Shaping a minibinder against a YokE-like PH domain

A tryptophan sits in a loop of the YokE-like PH domain-containing protein from Lactobacillales, offering a binder its broad aromatic face. Nearby, a helix presents an aspartate, a glutamine and neighbouring phenylalanines. Our minibinder has 66 residues. All structures and effects on binding here are computational calls, based on how a model judges the interface, and none is measured.

Target sequence: MEIIEDLKSQISFFGFEMTDTDSLIALDKGEQNFVLFWAKDGFVLFETSKEGVWRANRPIVIPSNRIQKVSFEKRLLGNPKLILQYLDKEETFVVPMKCRFHQNQKTEVKKFINTIEGLKG

Starting binder: MKKTADMTDEEALEQFRKKFPNIFKYQEKKYGKGNKKALADLFRKLFDGFVDAFDEVYEADRKAAQ

Predicted starting complex, target first:
Amino acid sequence: MEIIEDLKSQISFFGFEMTDTDSLIALDKGEQNFVLFWAKDGFVLFETSKEGVWRANRPIVIPSNRIQKVSFEKRLLGNPKLILQYLDKEETFVVPMKCRFHQNQKTEVKKFINTIEGLKG
Amino acid sequence: MKKTADMTDEEALEQFRKKFPNIFKYQEKKYGKGNKKALADLFRKLFDGFVDAFDEVYEADRKAAQ
Repeated sequence: MEIIEDLKSQISFFGFEMTDTDSLIALDKGEQNFVLFWAKDGFVLFETSKEGVWRANRPIVIPSNRIQKVSFEKRLLGNPKLILQYLDKEETFVVPMKCRFHQNQKTEVKKFINTIEGLKG
Repeated sequence: MKKTADMTDEEALEQFRKKFPNIFKYQEKKYGKGNKKALADLFRKLFDGFVDAFDEVYEADRKAAQ
């Protein structure tokens, strides 16, 4: 079991409802690395090392009613971008379609895109 | 949500292994097998960080609903 799966199990313990539409996704922002857990109750963002090891700092937890915008920018070449607006700020991440510490990354990203484009309920 | 203030080092280590088994294995290699206090304190920090982050969300939602 991969290191980032430990994070998912604890988010459930703290009360986020787990469903089939949840996504666990590695993200990059410059030299910083993150793991995003996306659920209908909100999202949780963990800062990690390049190897996916959580830095054991305080995670960012944003409930759904505090999320202002989520969008996915497909690119002709290269990895797509994720844009998150929350708490009156906007962050842009690069979404690697392949990730050595997260073998399901591609599948999780595809599921996430379907979810945020409103194709499932 | 209840923080780790009342946990002994032994209890914190047990919870670290149960709740974050893969993180525990990685950090044990970093700190060394005999450094139980450092590992227990690391668990307290990361678990209490979870508690703080989720409790803060709950309080903010309550105030916003007023």

The binder's second helix and the loop before it lie near target I3, D6 and Q10. Its third helix runs across target F13, F14 and the tryptophan, W54, toward V61 and P63. Each step makes substitutions in the incumbent, the best design so far, and is compared with it.

Step 1 is P21K/A53Q/V57Y. Binder P21 rests on target D6, binder A53 on target P59 and V61, and binder V57 on target V61 and P63. The result is predicted to bind far more loosely than the incumbent. The model cannot place it reliably. Larger side chains may crowd the target's strand, though the effects cannot be separated.

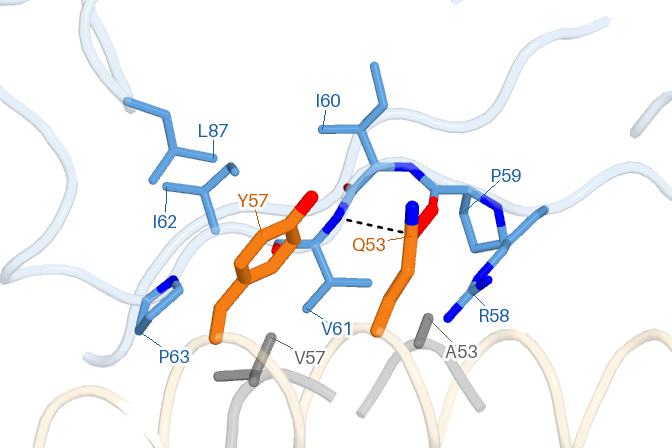
A53Q/V57Y near target P59, V61 and P63, with old side chains gray, new ones orange and target residues blue. The close-ups each come from a single predicted structure, whose polar contacts are dashed; some don't hold up in repeat predictions, and the text doesn't count them.

Step 2, F47L, changes a third-helix ring lying against target F13 and F14. The model reports severely impaired binding and gives no dependable pose. Leucine is still hydrophobic, so the loss suggests that these target rings need the reach or flat face of an aromatic partner.

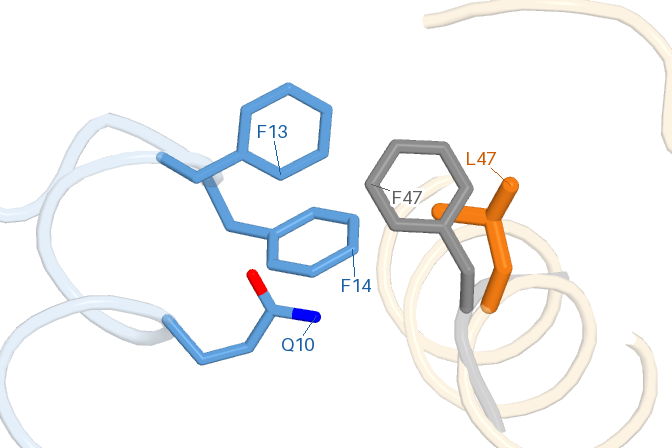
F47L beside target Q10, F13 and F14.

Step 3 is F50H. Binder F50 nestles among target Q10, I11, F14, F46 and W54. Against the incumbent, predicted affinity is much lower, and the binder's placement is uncertain. Histidine's polar nitrogens probably suit this largely greasy pocket poorly, since burying them costs their hydrogen bonds to water.

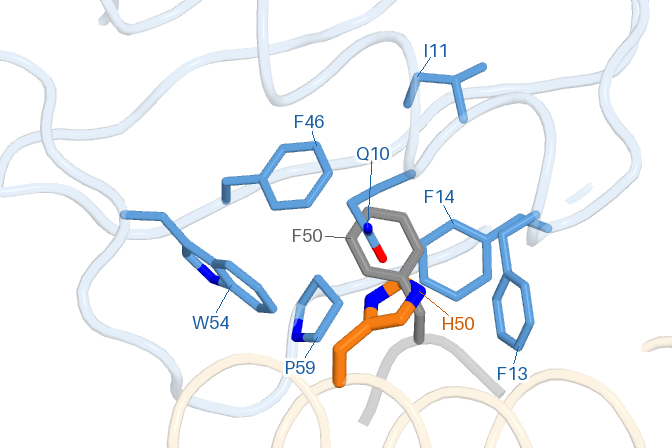
F50H among target Q10, F14, F46 and W54.

Step 4, F20H, alters the binder's loop where it covers target D6 and Q10. Predicted affinity drops sharply, with no trustworthy pose. Although those target residues are polar, a nonpolar ring may pack better along their side chains, or may hold the binder's loop in shape.

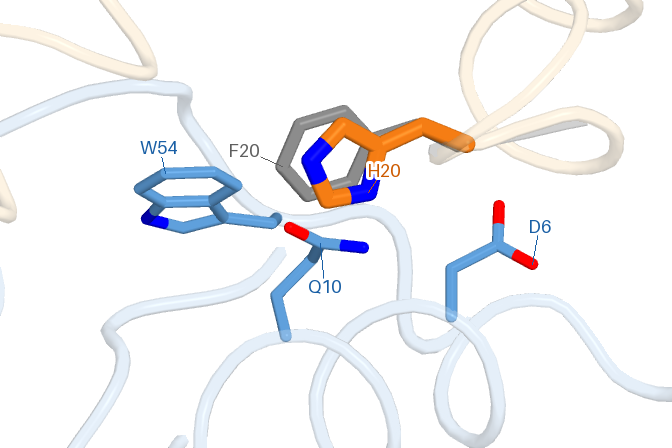
F20H laid onto the earlier design's pose, near target D6, Q10 and W54.

Step 5 evaluates N22M/F54E. Binder N22 touches target M1 and I3 and hydrogen-bonds to target D6 through both side chain and backbone; binder F54 contacts target F14, F16 and V61. The variant is a looser binder in the prediction, and its position is unresolved. Either losing the side-chain hydrogen bond or putting a charge on a hydrophobic patch could be responsible.

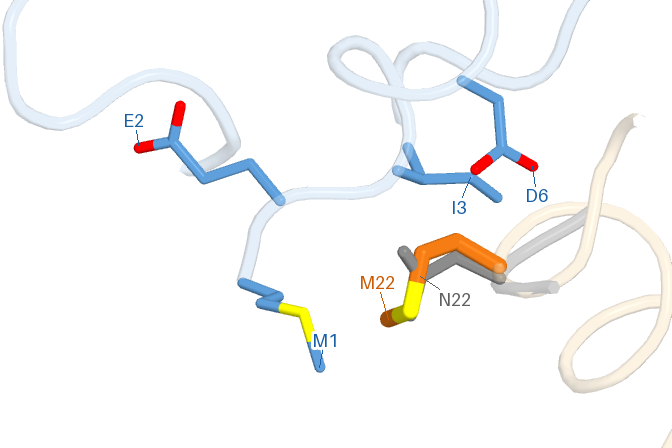
N22M near target M1, I3 and D6.

Step 6 is F20H/Y26F/D52L. Binder F20 covers target D6 and Q10, Y26 meets target I3 and V53, and D52 leans on target R58 with a backbone hydrogen bond. The model indicates greatly impaired binding and settles on no clear arrangement. F20H already does that alone, so we learn little about its companions.

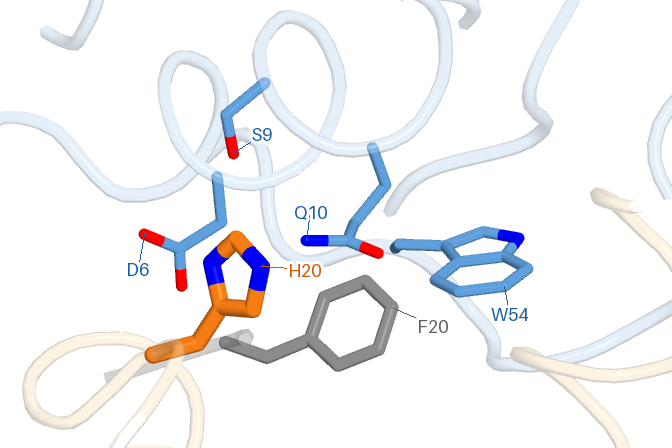
F20H laid onto the earlier design's pose, beside target D6, S9, Q10 and W54.

Step 7, N22V/L42I, replaces the binder asparagine bonded to target D6 and a leucine that only grazes target A56. Computed affinity is lower than the incumbent's, without a reliable pose. Valine cannot hydrogen-bond through its side chain, and both newcomers branch close to the backbone, which helices tend to disfavor.

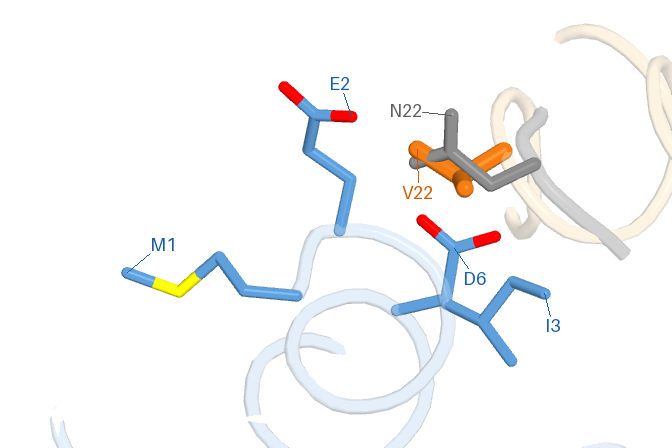
N22V beside target M1, I3 and D6.

Step 8 is N22G/F50V/A53E. Binder N22 bonds to target D6, F50 fills the pocket beside target W54, and A53 lies on target P59 and V61. Predicted affinity falls steeply, and the model cannot say where the binder sits. Valine may underfill the pocket, and glutamate brings charge to a nonpolar surface, but no substitution is isolated.

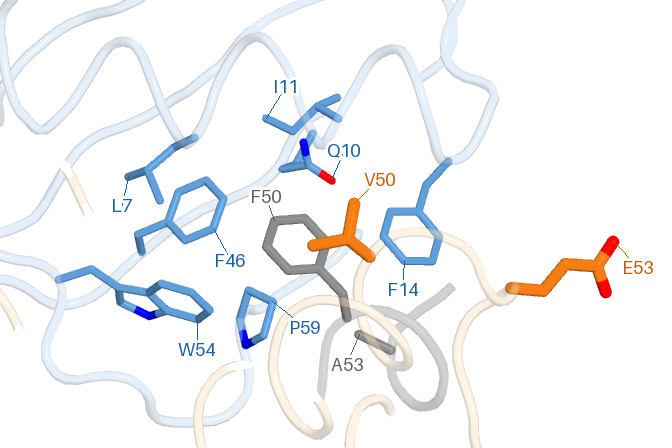
F50V/A53E laid onto the earlier design's pose, near target F14, F46, W54 and P59.

Step 9 tests F20Y/Q27T/L46Y. Binder F20 lies over target D6 and Q10, Q27 brushes target V53, and L46 sits against target W54 and A56. This variant is expected to bind more loosely. With no firm pose to inspect, crowding by either tyrosine is only a guess.

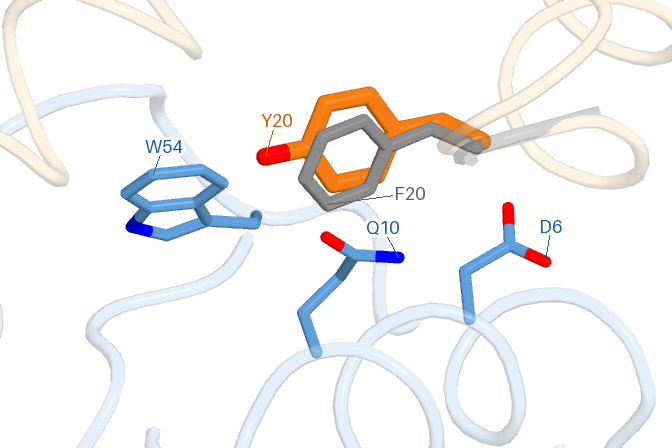
F20Y near target D6, Q10 and W54.

Step 10 is K19Y/F50L/F54I. Binder K19 contacts target Q10 and hydrogen-bonds to it through the backbone, while binder F50 and F54 flank target F14. The model's verdict is impaired binding, with the placement in doubt. Removing both rings together may leave too little packing, although K19Y could equally contribute.

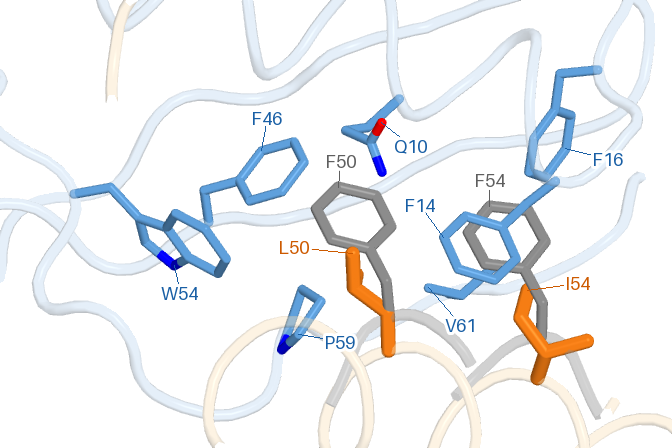
F50L/F54I among target F14, F16, F46, W54 and V61.

Step 11 is G49S/F54Y. Binder G49 scarcely reaches target R58 and P59, and binder F54 lies on target F14, F16 and V61. Relative to the incumbent, predicted affinity is higher, and both substitutions are carried forward. Binder S49 meets target W54 and N57 and hydrogen-bonds to the backbone of target A56, while binder Y54 now rests on target F13 and F14. The interface shifts: binder M1, F47 and V51 leave target F14, binder A53 reaches it, and binder F50 gains target F13. Serine plausibly anchors the target's loop and steadies the helix, but the pair shares the credit.

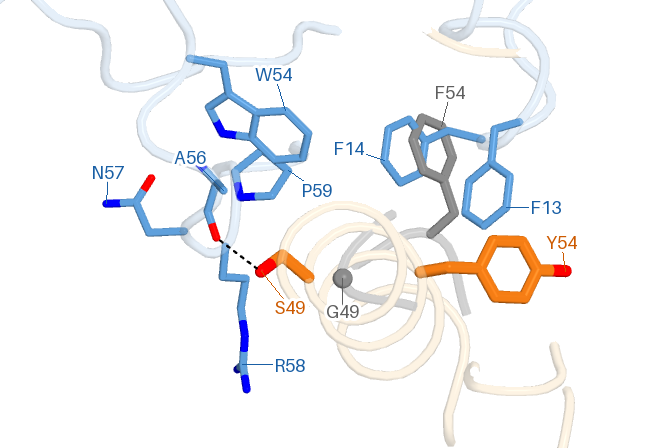
G49S/F54Y with target F13, F14, W54, A56 and N57.

Step 12, M1H, changes the binder's first residue, which now touches target F13. Predicted affinity goes up, and this variant becomes the incumbent. Histidine touches the same residue, so the contacts do not explain the gain. Its flat ring may simply fit the phenylalanine better than a flexible methionine does.

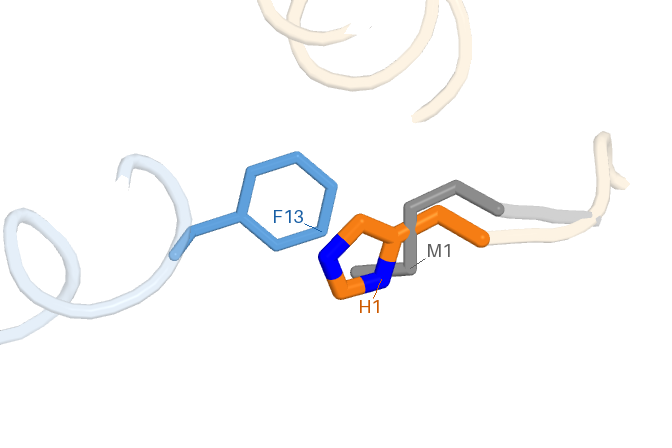
M1H beside target F13.

Step 13 evaluates N22G alone. Binder N22 currently touches target M1 and D6 and keeps its side-chain and backbone bonds to D6. The result is a much looser binder by prediction. Glycine retains only the backbone bond, suggesting that this incumbent relies on the asparagine's side chain to hold the target's helix.

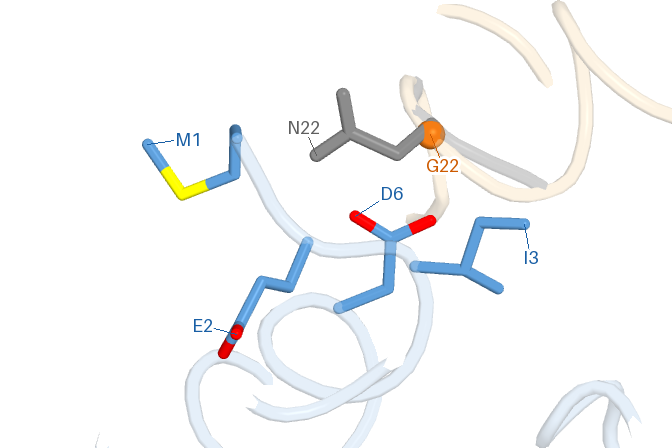
N22G near target M1, I3 and D6.

Step 14 is F20Y/I23N/L46E. Binder F20 contacts target D6, Q10 and W54; I23 rests on target D6 and bonds to it through the backbone; L46 lies on target W54 and A56. Modelled binding is heavily impaired. Binder Y20 gains a hydrogen bond to target Q10 but loses target W54, N23 keeps only the backbone bond, and E46 retains leucine's neighbours. Binder K19 also lets go of target Q10. The new bond probably cannot repay the lost packing and the charge placed against tryptophan.

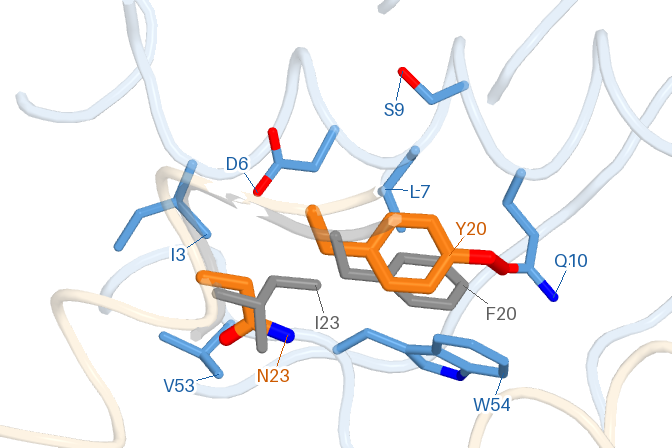
F20Y/I23N among target I3, D6, Q10 and W54.

Step 15 is D52E/Y58F. Binder D52 leans on target R58, while binder Y58 has no lasting contact with the target. Predicted affinity is far below the incumbent's, and no convincing pose emerges. The contacts offer no explanation for why such conservative changes cost so much.

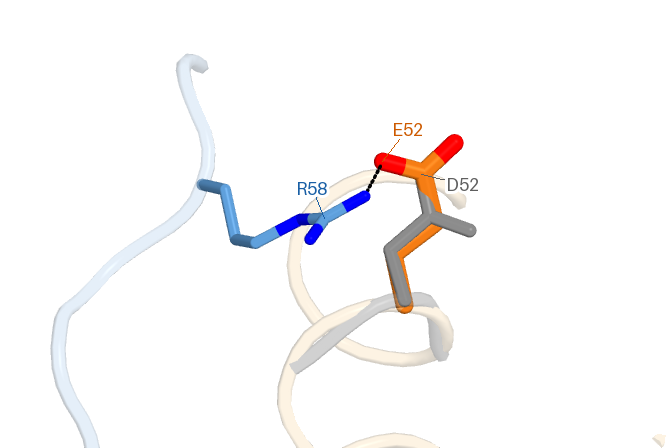
D52E beside target R58.

Step 16 is H1F/F50W. Binder H1 touches target F13, and binder F50 sits among target Q10, F13, F14, F46 and W54. Computed affinity goes down by a large margin. Binder F1 still touches target F13, and W50 keeps the old neighbours while adding target L7. Extra contact need not mean better fit: tryptophan may be too bulky, though losing the histidine may also matter.

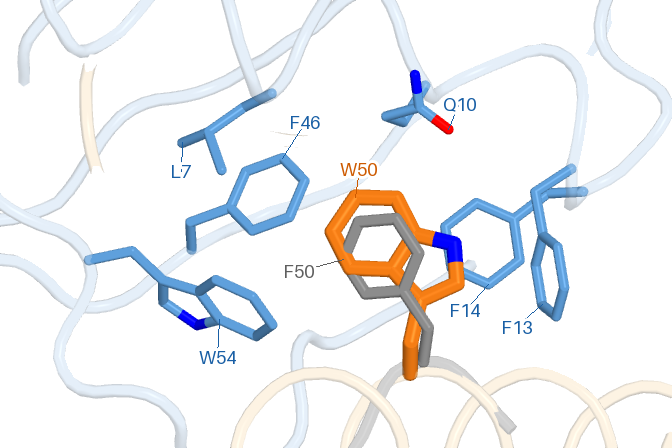
F50W among target L7, Q10, F13, F14, F46 and W54.

Step 17 evaluates N22G/Q27Y/F50L. Binder N22 touches target M1 and bonds to target D6, Q27 skims target V53, and F50 occupies the pocket by target W54. The variant is predicted to bind more tightly, and all three substitutions are kept. Binder G22 has only its backbone bond to target D6, Y27 settles on target V53, and L50 stays in the pocket without reaching target F46. Binder I23 gains target I3 and W54, and H1 hydrogen-bonds to the backbone of target F13, while binder K19 and P21 lose packing against target Q10 and D6 respectively. N22G is harmful alone, and F50L appears in the weaker variant of step 10, so context matters. The new tyrosine and smaller side chains may together let the binder settle differently.

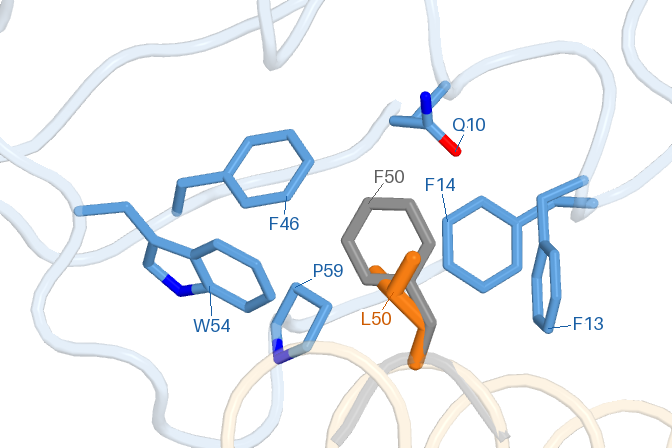
F50L among target Q10, F13, F14, F46 and W54.

The best design overall is this last incumbent, carrying M1H/N22G/Q27Y/G49S/F50L/F54Y. It is predicted to bind far better than the starting design, with a confidently modelled interface.

Final binder: HKKTADMTDEEALEQFRKKFPGIFKYYEKKYGKGNKKALADLFRKLFDSLVDAYDEVYEADRKAAQ

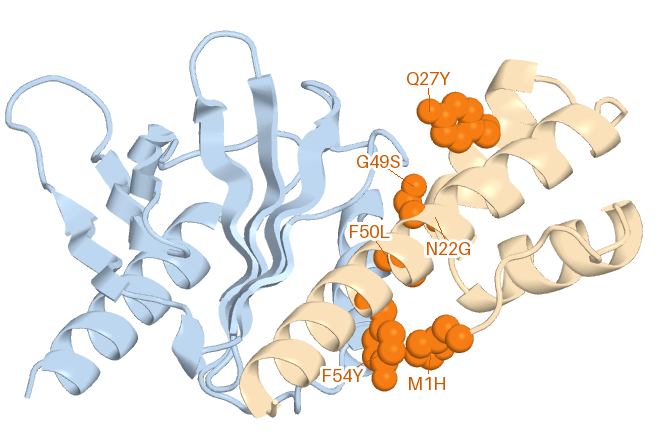
The final complex, with the target pale blue, the binder pale orange and side chains that differ from the start as orange spheres.

For this target, the predictions favor hydrophobic cover over W54, F13 and F14. That means phenylalanine at binder positions 20 and 47, aliphatic residues at 23 and 46, an aromatic ring at 54, and leucine or phenylalanine at 50, depending on the surroundings. Binder Y26 and Y27 extend the cover to target V53, and small A53 and V57 lie along target P59, V61 and P63.

Around that core, the favored design uses histidine at binder position 1 against target F13, serine at 49 to bond with the target's loop, and backbone bonds from positions 19, 22 and 23 to target Q10 and D6. Binder E56 and D61 form salt bridges with target R58 and R66, though neither is tested by substitution.

The predictions argue against histidine at binder positions 20 and 50, leucine at 47, and removing the asparagine at 22 on its own. Less certainly, because the evidence comes from combinations, they discourage charge on the hydrophobic face and extra bulk at 50, 53 or 57.